The target was a bacterial methylase involved in ubiquinone/menaquinone biosynthesis.

Target sequence, possibly a single domain of the protein: MNPHVRKFQFIAPFYGLFFKPQVLGYSWVIKKHISELNIAGCETVLDLGSGTGAFGRCWQDLGYSVTAVDASPAMVQLCLKNGLQCLEQDFLEGLTFPDDHFDVVVSAYVAHGLPVADREKLYRESARVGKDLVLFHDFGGRSRFSISVIEKMEGSCYKEFIARAPGEMERSFRRVDALPLSSWTCWYICRP

Starting nanobody, numbered sequentially rather than by an antibody scheme: QVKLEESGGGLVQAGGSLRLSCAASGRTFFLGSMGWFRQTPGKERELVAAINLDGDITHYADSVKGRFTISRDNAKSTVYLQMNSLKPEDTAVYYCAAATPSGSSVYWGPGTQVTVSS

In silico complex, binder last:
Amino acid sequence: MNPHVRKFQFIAPFYGLFFKPQVLGYSWVIKKHISELNIAGCETVLDLGSGTGAFGRCWQDLGYSVTAVDASPAMVQLCLKNGLQCLEQDFLEGLTFPDDHFDVVVSAYVAHGLPVADREKLYRESARVGKDLVLFHDFGGRSRFSISVIEKMEGSCYKEFIARAPGEMERSFRRVDALPLSSWTCWYICRP
Amino acid sequence: QVKLEESGGGLVQAGGSLRLSCAASGRTFFLGSMGWFRQTPGKERELVAAINLDGDITHYADSVKGRFTISRDNAKSTVYLQMNSLKPEDTAVYYCAAATPSGSSVYWGPGTQVTVSS
Repeated sequence: MNPHVRKFQFIAPFYGLFFKPQVLGYSWVIKKHISELNIAGCETVLDLGSGTGAFGRCWQDLGYSVTAVDASPAMVQLCLKNGLQCLEQDFLEGLTFPDDHFDVVVSAYVAHGLPVADREKLYRESARVGKDLVLFHDFGGRSRFSISVIEKMEGSCYKEFIARAPGEMERSFRRVDALPLSSWTCWYICRP
Repeated sequence: QVKLEESGGGLVQAGGSLRLSCAASGRTFFLGSMGWFRQTPGKERELVAAINLDGDITHYADSVKGRFTISRDNAKSTVYLQMNSLKPEDTAVYYCAAATPSGSSVYWGPGTQVTVSS
């Protein structure tokens, strides 16, 4: 058996076992901060780079019409099993949706893992298909202490993302607000 | 890549306590959800406890609620399981597991034996 195929078969069941803790975590954050988004009247959501579907599931549970996309077939299958509409698409190749197709685009923990050029494509495609809001749930912090701890950790590859992300996003969005959620995480609230 | 290693297992009498630790090495700051799983011979692995990236949201199997407490220290790349009021049915190999924040990868430790005698 192909080693890559064998790894997928082993990993996928355990993603289902982490799904509920992910949903609980995202649900607490969304309930606490959704009023900051000013999205009354929005109905449709794209969950971009959905993974297990946990972030998208929280929006679906709130009554939004959610479409999820992920480039990984294994993640698409897991997301479908977790009760979301999910499509296999790669935003680096261009999404198949027209401009302004979704009221809101959400993406959790995708951007930090991309090189700069790919992050720029993520922002452009998100701004293109998202009408009212693009929300990135990703690494950031409440204070310079949290950033200082990250910088001291050997082998941290994400400090450039935290420093650069707002400026990068401003090239694709009319307005970007960073809302700290914890010592380690942030909402980047982007207006197309 | 990321390696996980459990410690703190062993033999304990019913009613006793153990604390498991799982240390991660490599580029581990960016692990998302972490958890403890257990397996008895002839059965599938079951989730015992899980904790989110920030450490403020936890989930427990019904069989361990009120007895087990999961916690994490992100600066040390370590997750803990405090196991109190242990019962013979808690006897299993305990595995540490961690997912990346996106869920794109899952890492597993080799497991540590916990044996609870009557």

All structures and effects on binding were computed from predictions of the complex, and none was measured.

The first round examined P101V, in the binder's CDR3, and the predicted result was a large loss of binding relative to the starting design. Pro101 had packed against the target's Tyr109 and Phe139, whereas the valine variant could not be placed on the target with confidence. Proline restricts the backbone and may have held the loop in a shape suited to these aromatic rings. The starting sequence remained the working design.

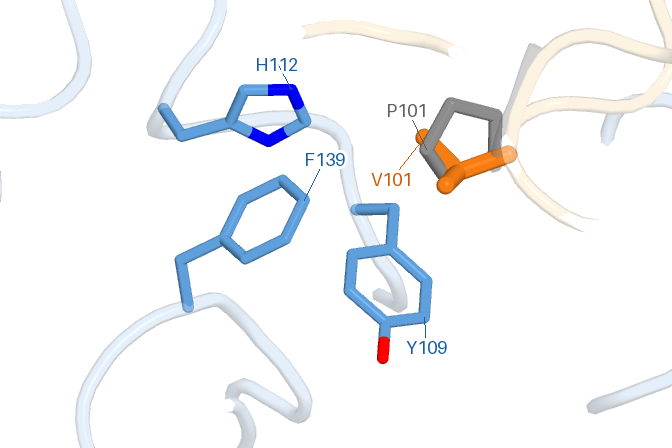
P101V is shown with target residues Tyr109, His112 and Phe139, with the old side chain gray, the new one orange and the target's residues blue, as in all close-ups. Each close-up shows one of several predicted models, with close polar atoms joined by dashes; only those that persist from model to model count as bonds in the text.

In comparison to the working design, the binder carrying F29V in CDR1 and A50S in CDR2 showed a gain in predicted affinity. Phe29 had rested against the target's Met153 and Trp184, while the smaller valine made no consistent contact. At position 50, serine kept alanine's contact with the target's Pro21 and also reached its Phe18. Either the closer fit there or the removal of a bulky ring could have helped, but neither substitution was tested alone. Both were carried forward.

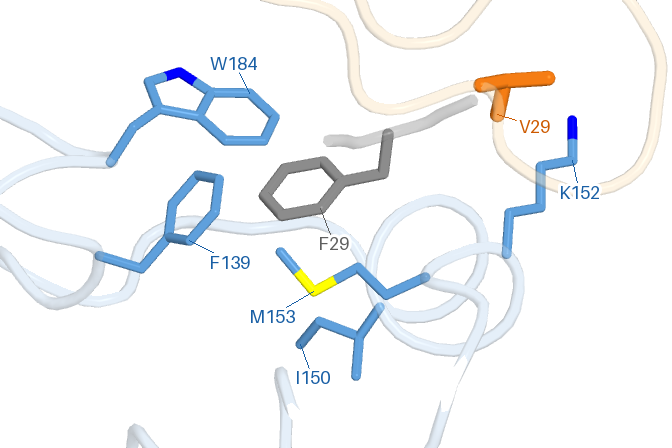
F29V is shown with target residues Phe139, Ile150, Lys152, Met153 and Trp184.

The S105R variant, altered in CDR3, was assessed next, and its modelled binding was about on par with that of the working design. Neither Ser105 in that design nor the arginine replacing it contacted the target consistently. A long, charged side chain with no partner would plausibly make little difference. Serine was retained.

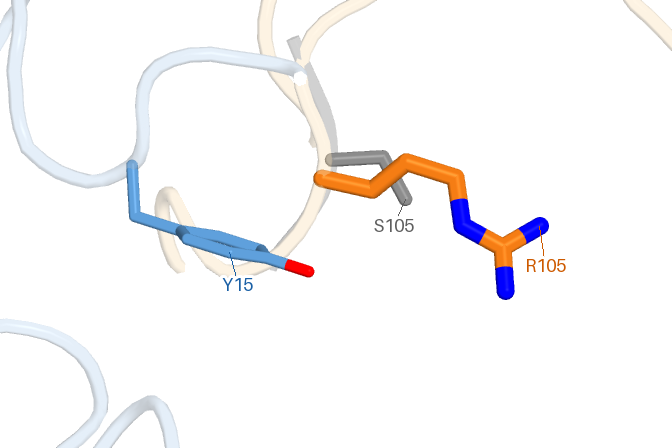
S105R is shown with target residue Tyr15.

For the CDR2 pair L53R and T58D, the computed result was a large loss of binding relative to the working design. Leu53 had packed against the target's Phe139 and Trp184, and Thr58 had only grazed its Leu24. The variant had no reliable bound arrangement. Both substitutions placed charges near hydrophobic target residues, where shedding water may have been costly, but their individual effects could not be separated. Neither was kept.

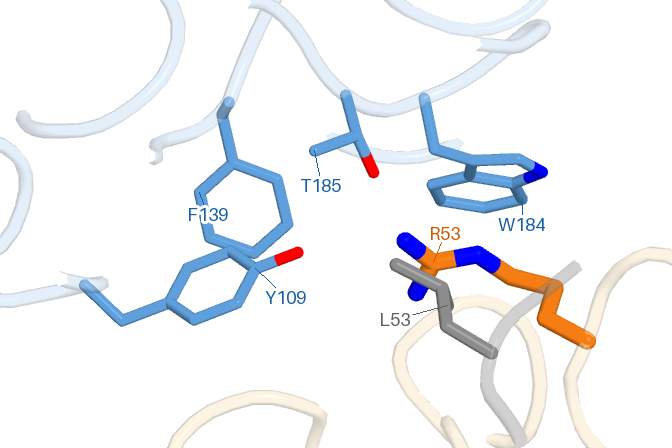
L53R is shown with target residues Tyr109, Phe139, Trp184 and Thr185.

The binder combining T28S in CDR1 with P101V in CDR3 showed lower predicted affinity than the working design. Thr28 had brushed the target's Glu154 and Tyr158, and serine made similarly faint contact with Lys152, Met153 and Glu154. Val101 packed against the target's Tyr109 and Phe139, just as proline had, so the contacts did not explain the decline. The result was consistent with the preference for proline in the first round, although T28S may have contributed. The pair was discarded.

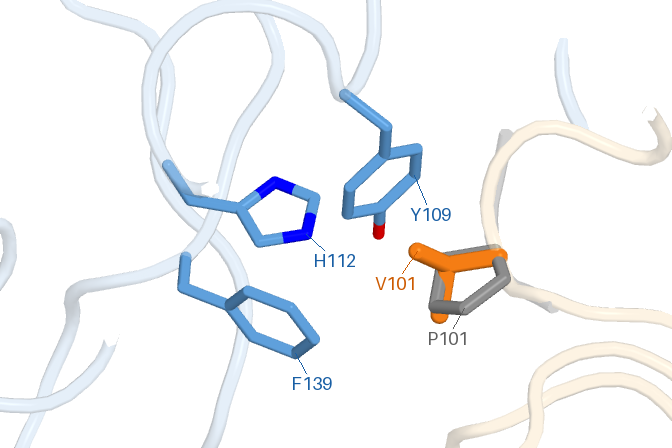
P101V is shown with target residues Tyr109, His112 and Phe139.

The next round assessed A99W in CDR3, and predicted binding was weaker than that of the working design. Both alanine and tryptophan contacted the target's Phe18, but the binder shifted with the larger residue. Its Thr28 reached the target's Val149, its His59 reached Leu24, and its Asp54 formed a hydrogen bond to the Ser183 backbone. Meanwhile, the binder's Phe30 lost the target's Phe139 and Trp184, and its Ser33 lost Phe18. The indole ring was probably too large to fit without displacing the binder. Alanine was retained.

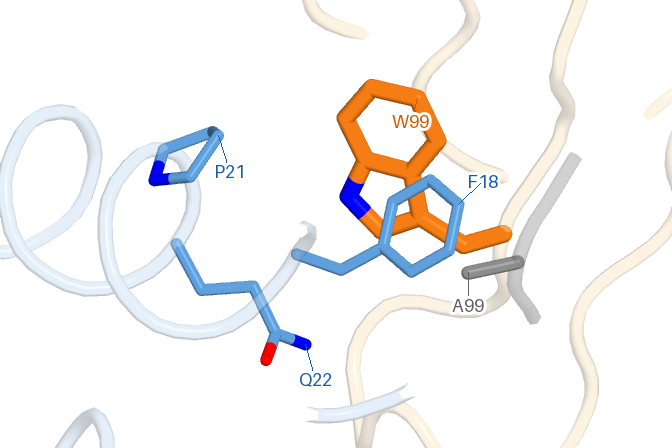
A99W is shown with target residues Phe18, Pro21 and Gln22.

Binding was then examined for V106E in CDR3, and the computed result was a gain over the working design. Valine had packed against the target's Phe18. Glutamate preserved that contact, extended to Tyr15 and Gly16, and formed a hydrogen bond to the Gly16 backbone. Elsewhere, the binder's His59 gained contact with the target's Leu24. The longer side chain appeared to suit this site because its methylene groups could lie against aromatic rings while its polar tip reached the main chain. V106E was carried forward.

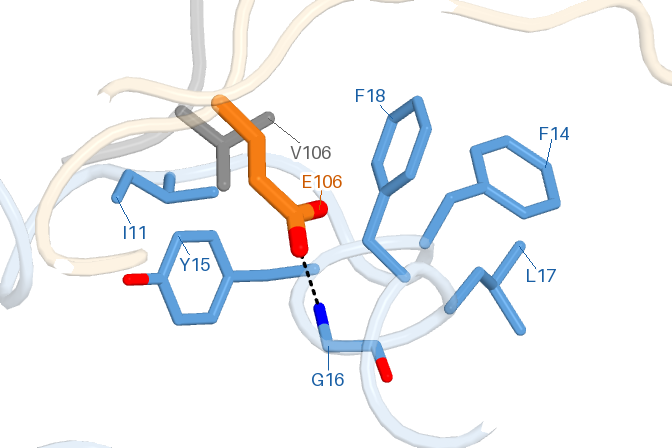
V106E is shown with target residues Ile11, Phe14, Tyr15, Gly16, Leu17 and Phe18.

Compared with the working design, the binder carrying G55I in CDR2 showed a large gain in predicted affinity. Gly55 had made no lasting contact, whereas isoleucine packed against Trp28 on a target helix. The binder also shifted, separating its Phe30 from the target's Phe139, its Leu53 from Trp184, and the packing of its Asp54 from Ser182. Covering the tryptophan ring with a branched hydrophobic side chain, together with the new placement, seemed to outweigh those losses. G55I joined the working design.

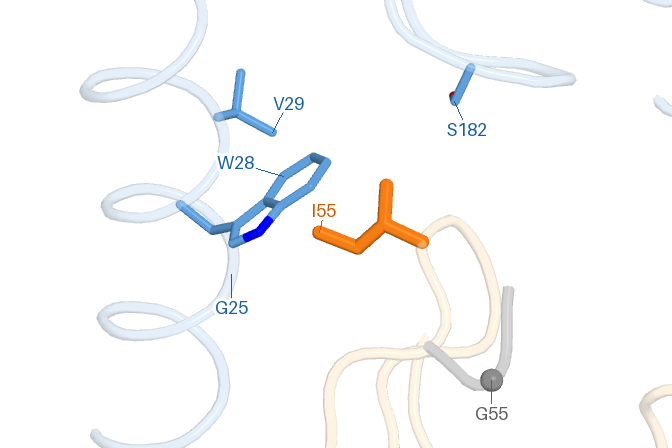
G55I is shown with target residues Gly25, Trp28, Val29 and Ser182, with the old binder laid onto the new pose.

The same position was assessed with I55T, and modelled binding was weaker than that of the working design. Threonine still touched the target's Trp28, but it is smaller than isoleucine and carries a hydroxyl group. The comparison suggested that the amount of nonpolar surface presented to the ring mattered more than contact alone. Isoleucine was retained.

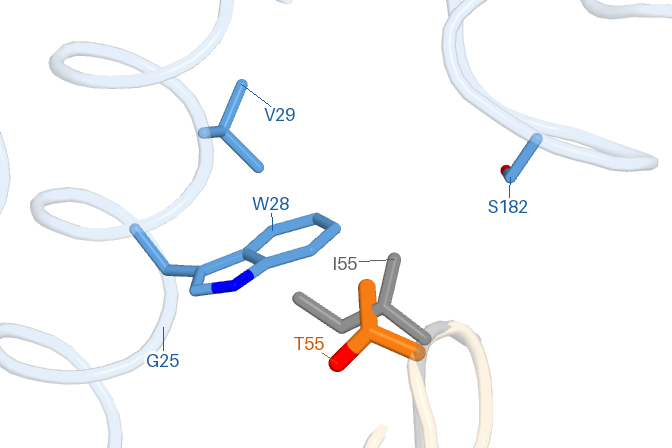
I55T is shown with target residues Gly25, Trp28, Val29 and Ser182.

For D54W, at the neighboring CDR2 position, the predicted result was a large loss of binding relative to the working design. Asp54 had formed hydrogen bonds to the target's Ser182 and Thr185 while packing against Trp184. Tryptophan contacted Phe139 and Trp184 but made neither bond. A compact carboxylate is well suited to hydroxyl-bearing residues, and the added aromatic packing apparently could not replace that polar attachment. Aspartate was kept.

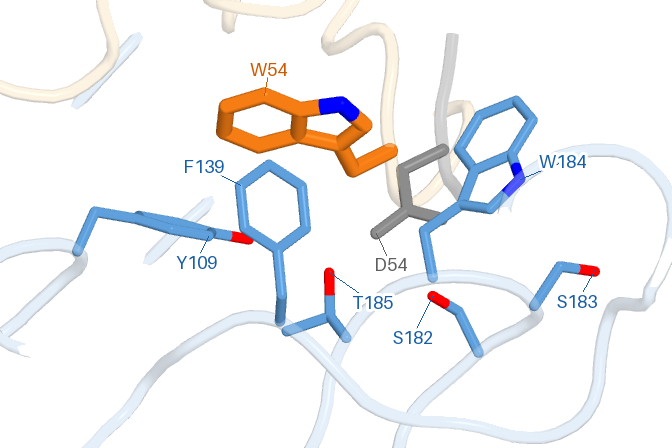
D54W is shown with target residues Tyr109, Phe139, Ser182, Ser183, Trp184 and Thr185.

The binder carrying T28D in CDR1 showed essentially no change in computed affinity from the working design. Threonine and aspartate both made only marginal contact with the target's Met153 and Glu154. The position probably lay too far toward the edge of the interface for a negative charge to matter, even near a glutamate. The substitution was not adopted.

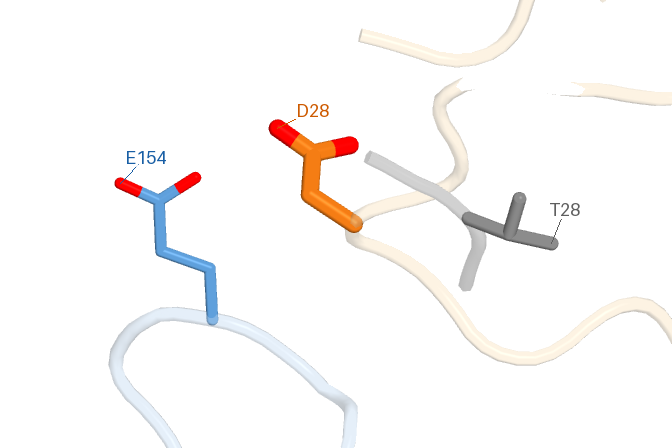
T28D is shown with target residue Glu154, with the old binder laid onto the new pose.

The E106Q variant in CDR3 was assessed next, and its predicted binding was roughly equal to that of the working design. Glutamine kept the packing against the target's Tyr15 and Phe18, and bonded to the backbone of Tyr15 instead of Gly16. In CDR1, the binder's Leu31 gained the target's Ser146, Val149 and Ile150, while its Phe30 lost Ile150 and Trp184 and its Ser33 lost Phe18. The result suggested that position 106 needed length and a hydrogen-bonding tip more than a charge. Glutamate stayed in the working design.

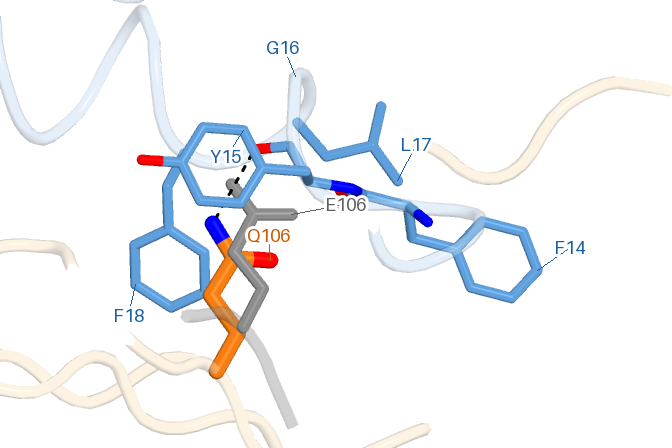
E106Q is shown with target residues Phe14, Tyr15, Gly16, Leu17 and Phe18.

Examination of L53P in CDR2 gave a predicted loss of binding relative to the working design. Leucine by now only skimmed the target's Trp184, as did proline. The binder's Phe30 lost the target's Ile150, but that had also happened with E106Q at no net cost, so the contacts offered little explanation. Proline may have strained the loop that presented the binder's Asp54 and Ile55. Leucine was retained.

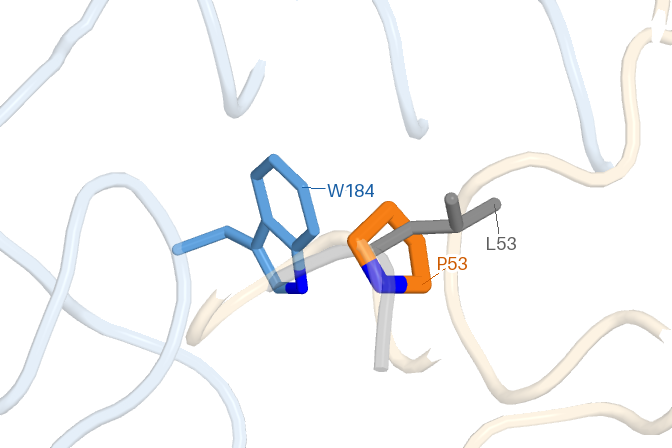
L53P is shown with target residue Trp184.

Relative to the working design, the binder carrying G103L in CDR3 showed a loss of modelled affinity. The Gly103 backbone had formed a hydrogen bond to the target's Tyr15. Leucine packed against Tyr15 and Gln22, but that bond disappeared, as did the one from the binder's Glu106 to the Gly16 backbone. The binder's Leu31 again gained the target's Ser146, Val149 and Ile150, while its Phe30 lost Ile150 and Trp184. Because a similar CDR1 exchange had been tolerated with E106Q, the missing hydrogen bonds were the likelier cause. Glycine, which probably allowed the loop a close approach, was kept.

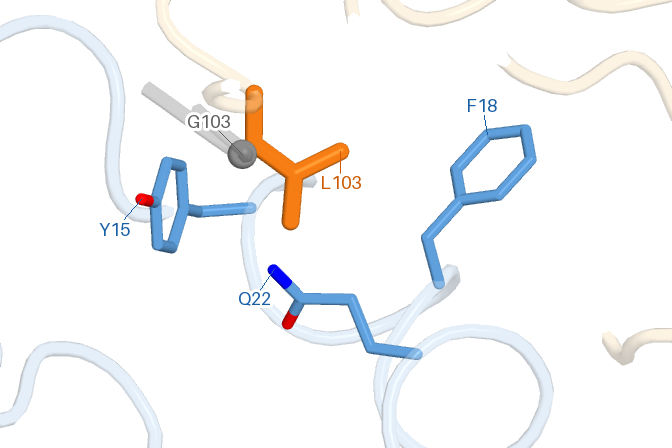
G103L is shown with target residues Tyr15, Phe18 and Gln22.

The I57K variant in CDR2 was then assessed, and its computed binding was about level with that of the working design. Both residues packed against the target's Trp28. Lysine can lay its hydrocarbon chain along an aromatic ring while leaving its charge in water, which may explain the tolerance. The substitution was not carried forward.

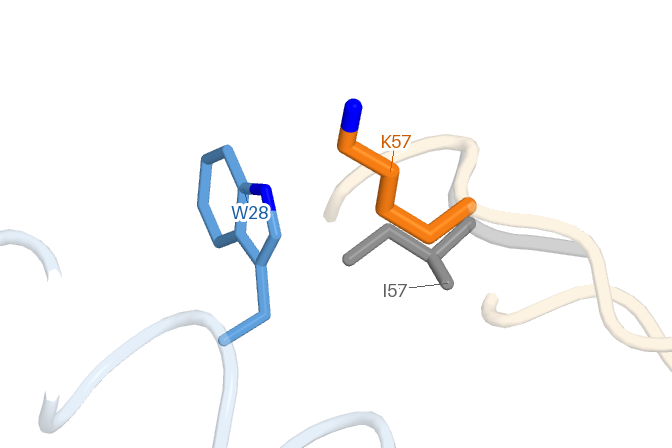
I57K is shown with target residue Trp28.

The best design overall carried F29V, A50S, G55I and V106E. It had a confidently modelled interface and was predicted to bind far better than the starting nanobody.

Its sequence was: QVKLEESGGGLVQAGGSLRLSCAASGRTVFLGSMGWFRQTPGKERELVASINLDIDITHYADSVKGRFTISRDNAKSTVYLQMNSLKPEDTAVYYCAAATPSGSSEYWGPGTQVTVSS

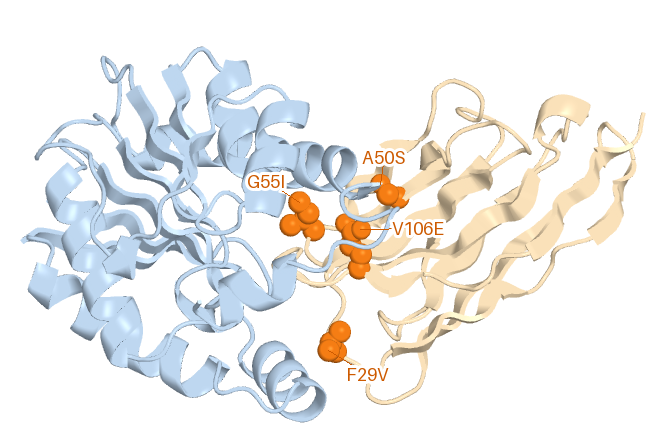
The whole final complex is shown with the target pale blue, the binder pale orange and the side chains that differ from the start as orange spheres.

Taken together, the predictions favored a binder that covered the target's aromatic residues while making well-placed hydrogen bonds. In CDR2, they favored a sizeable hydrophobic side chain at position 55 against the target's Trp28, and aspartate at 54 bonded to Ser182 and Thr185. In CDR3, they favored a small residue at 99 beside the target's Phe18, proline at 101 against Tyr109 and Phe139, glycine at 103 beside Tyr15, and glutamate or glutamine at 106 reaching the Tyr15–Gly16 backbone. Val29 and Ser50 were supported only as a pair. The binder's framework residues Phe37, Arg45 and Trp108 also lay against the target patch of Phe14, Leu17 and Phe18, though they were never varied. Binder positions 28, 57 and 105 each accepted a charged residue with little predicted effect. The predictions argued against bulk at 54, 99 or 103, a smaller polar residue at 55, valine at 101, proline at 53, and the combination of charges at 53 and 58.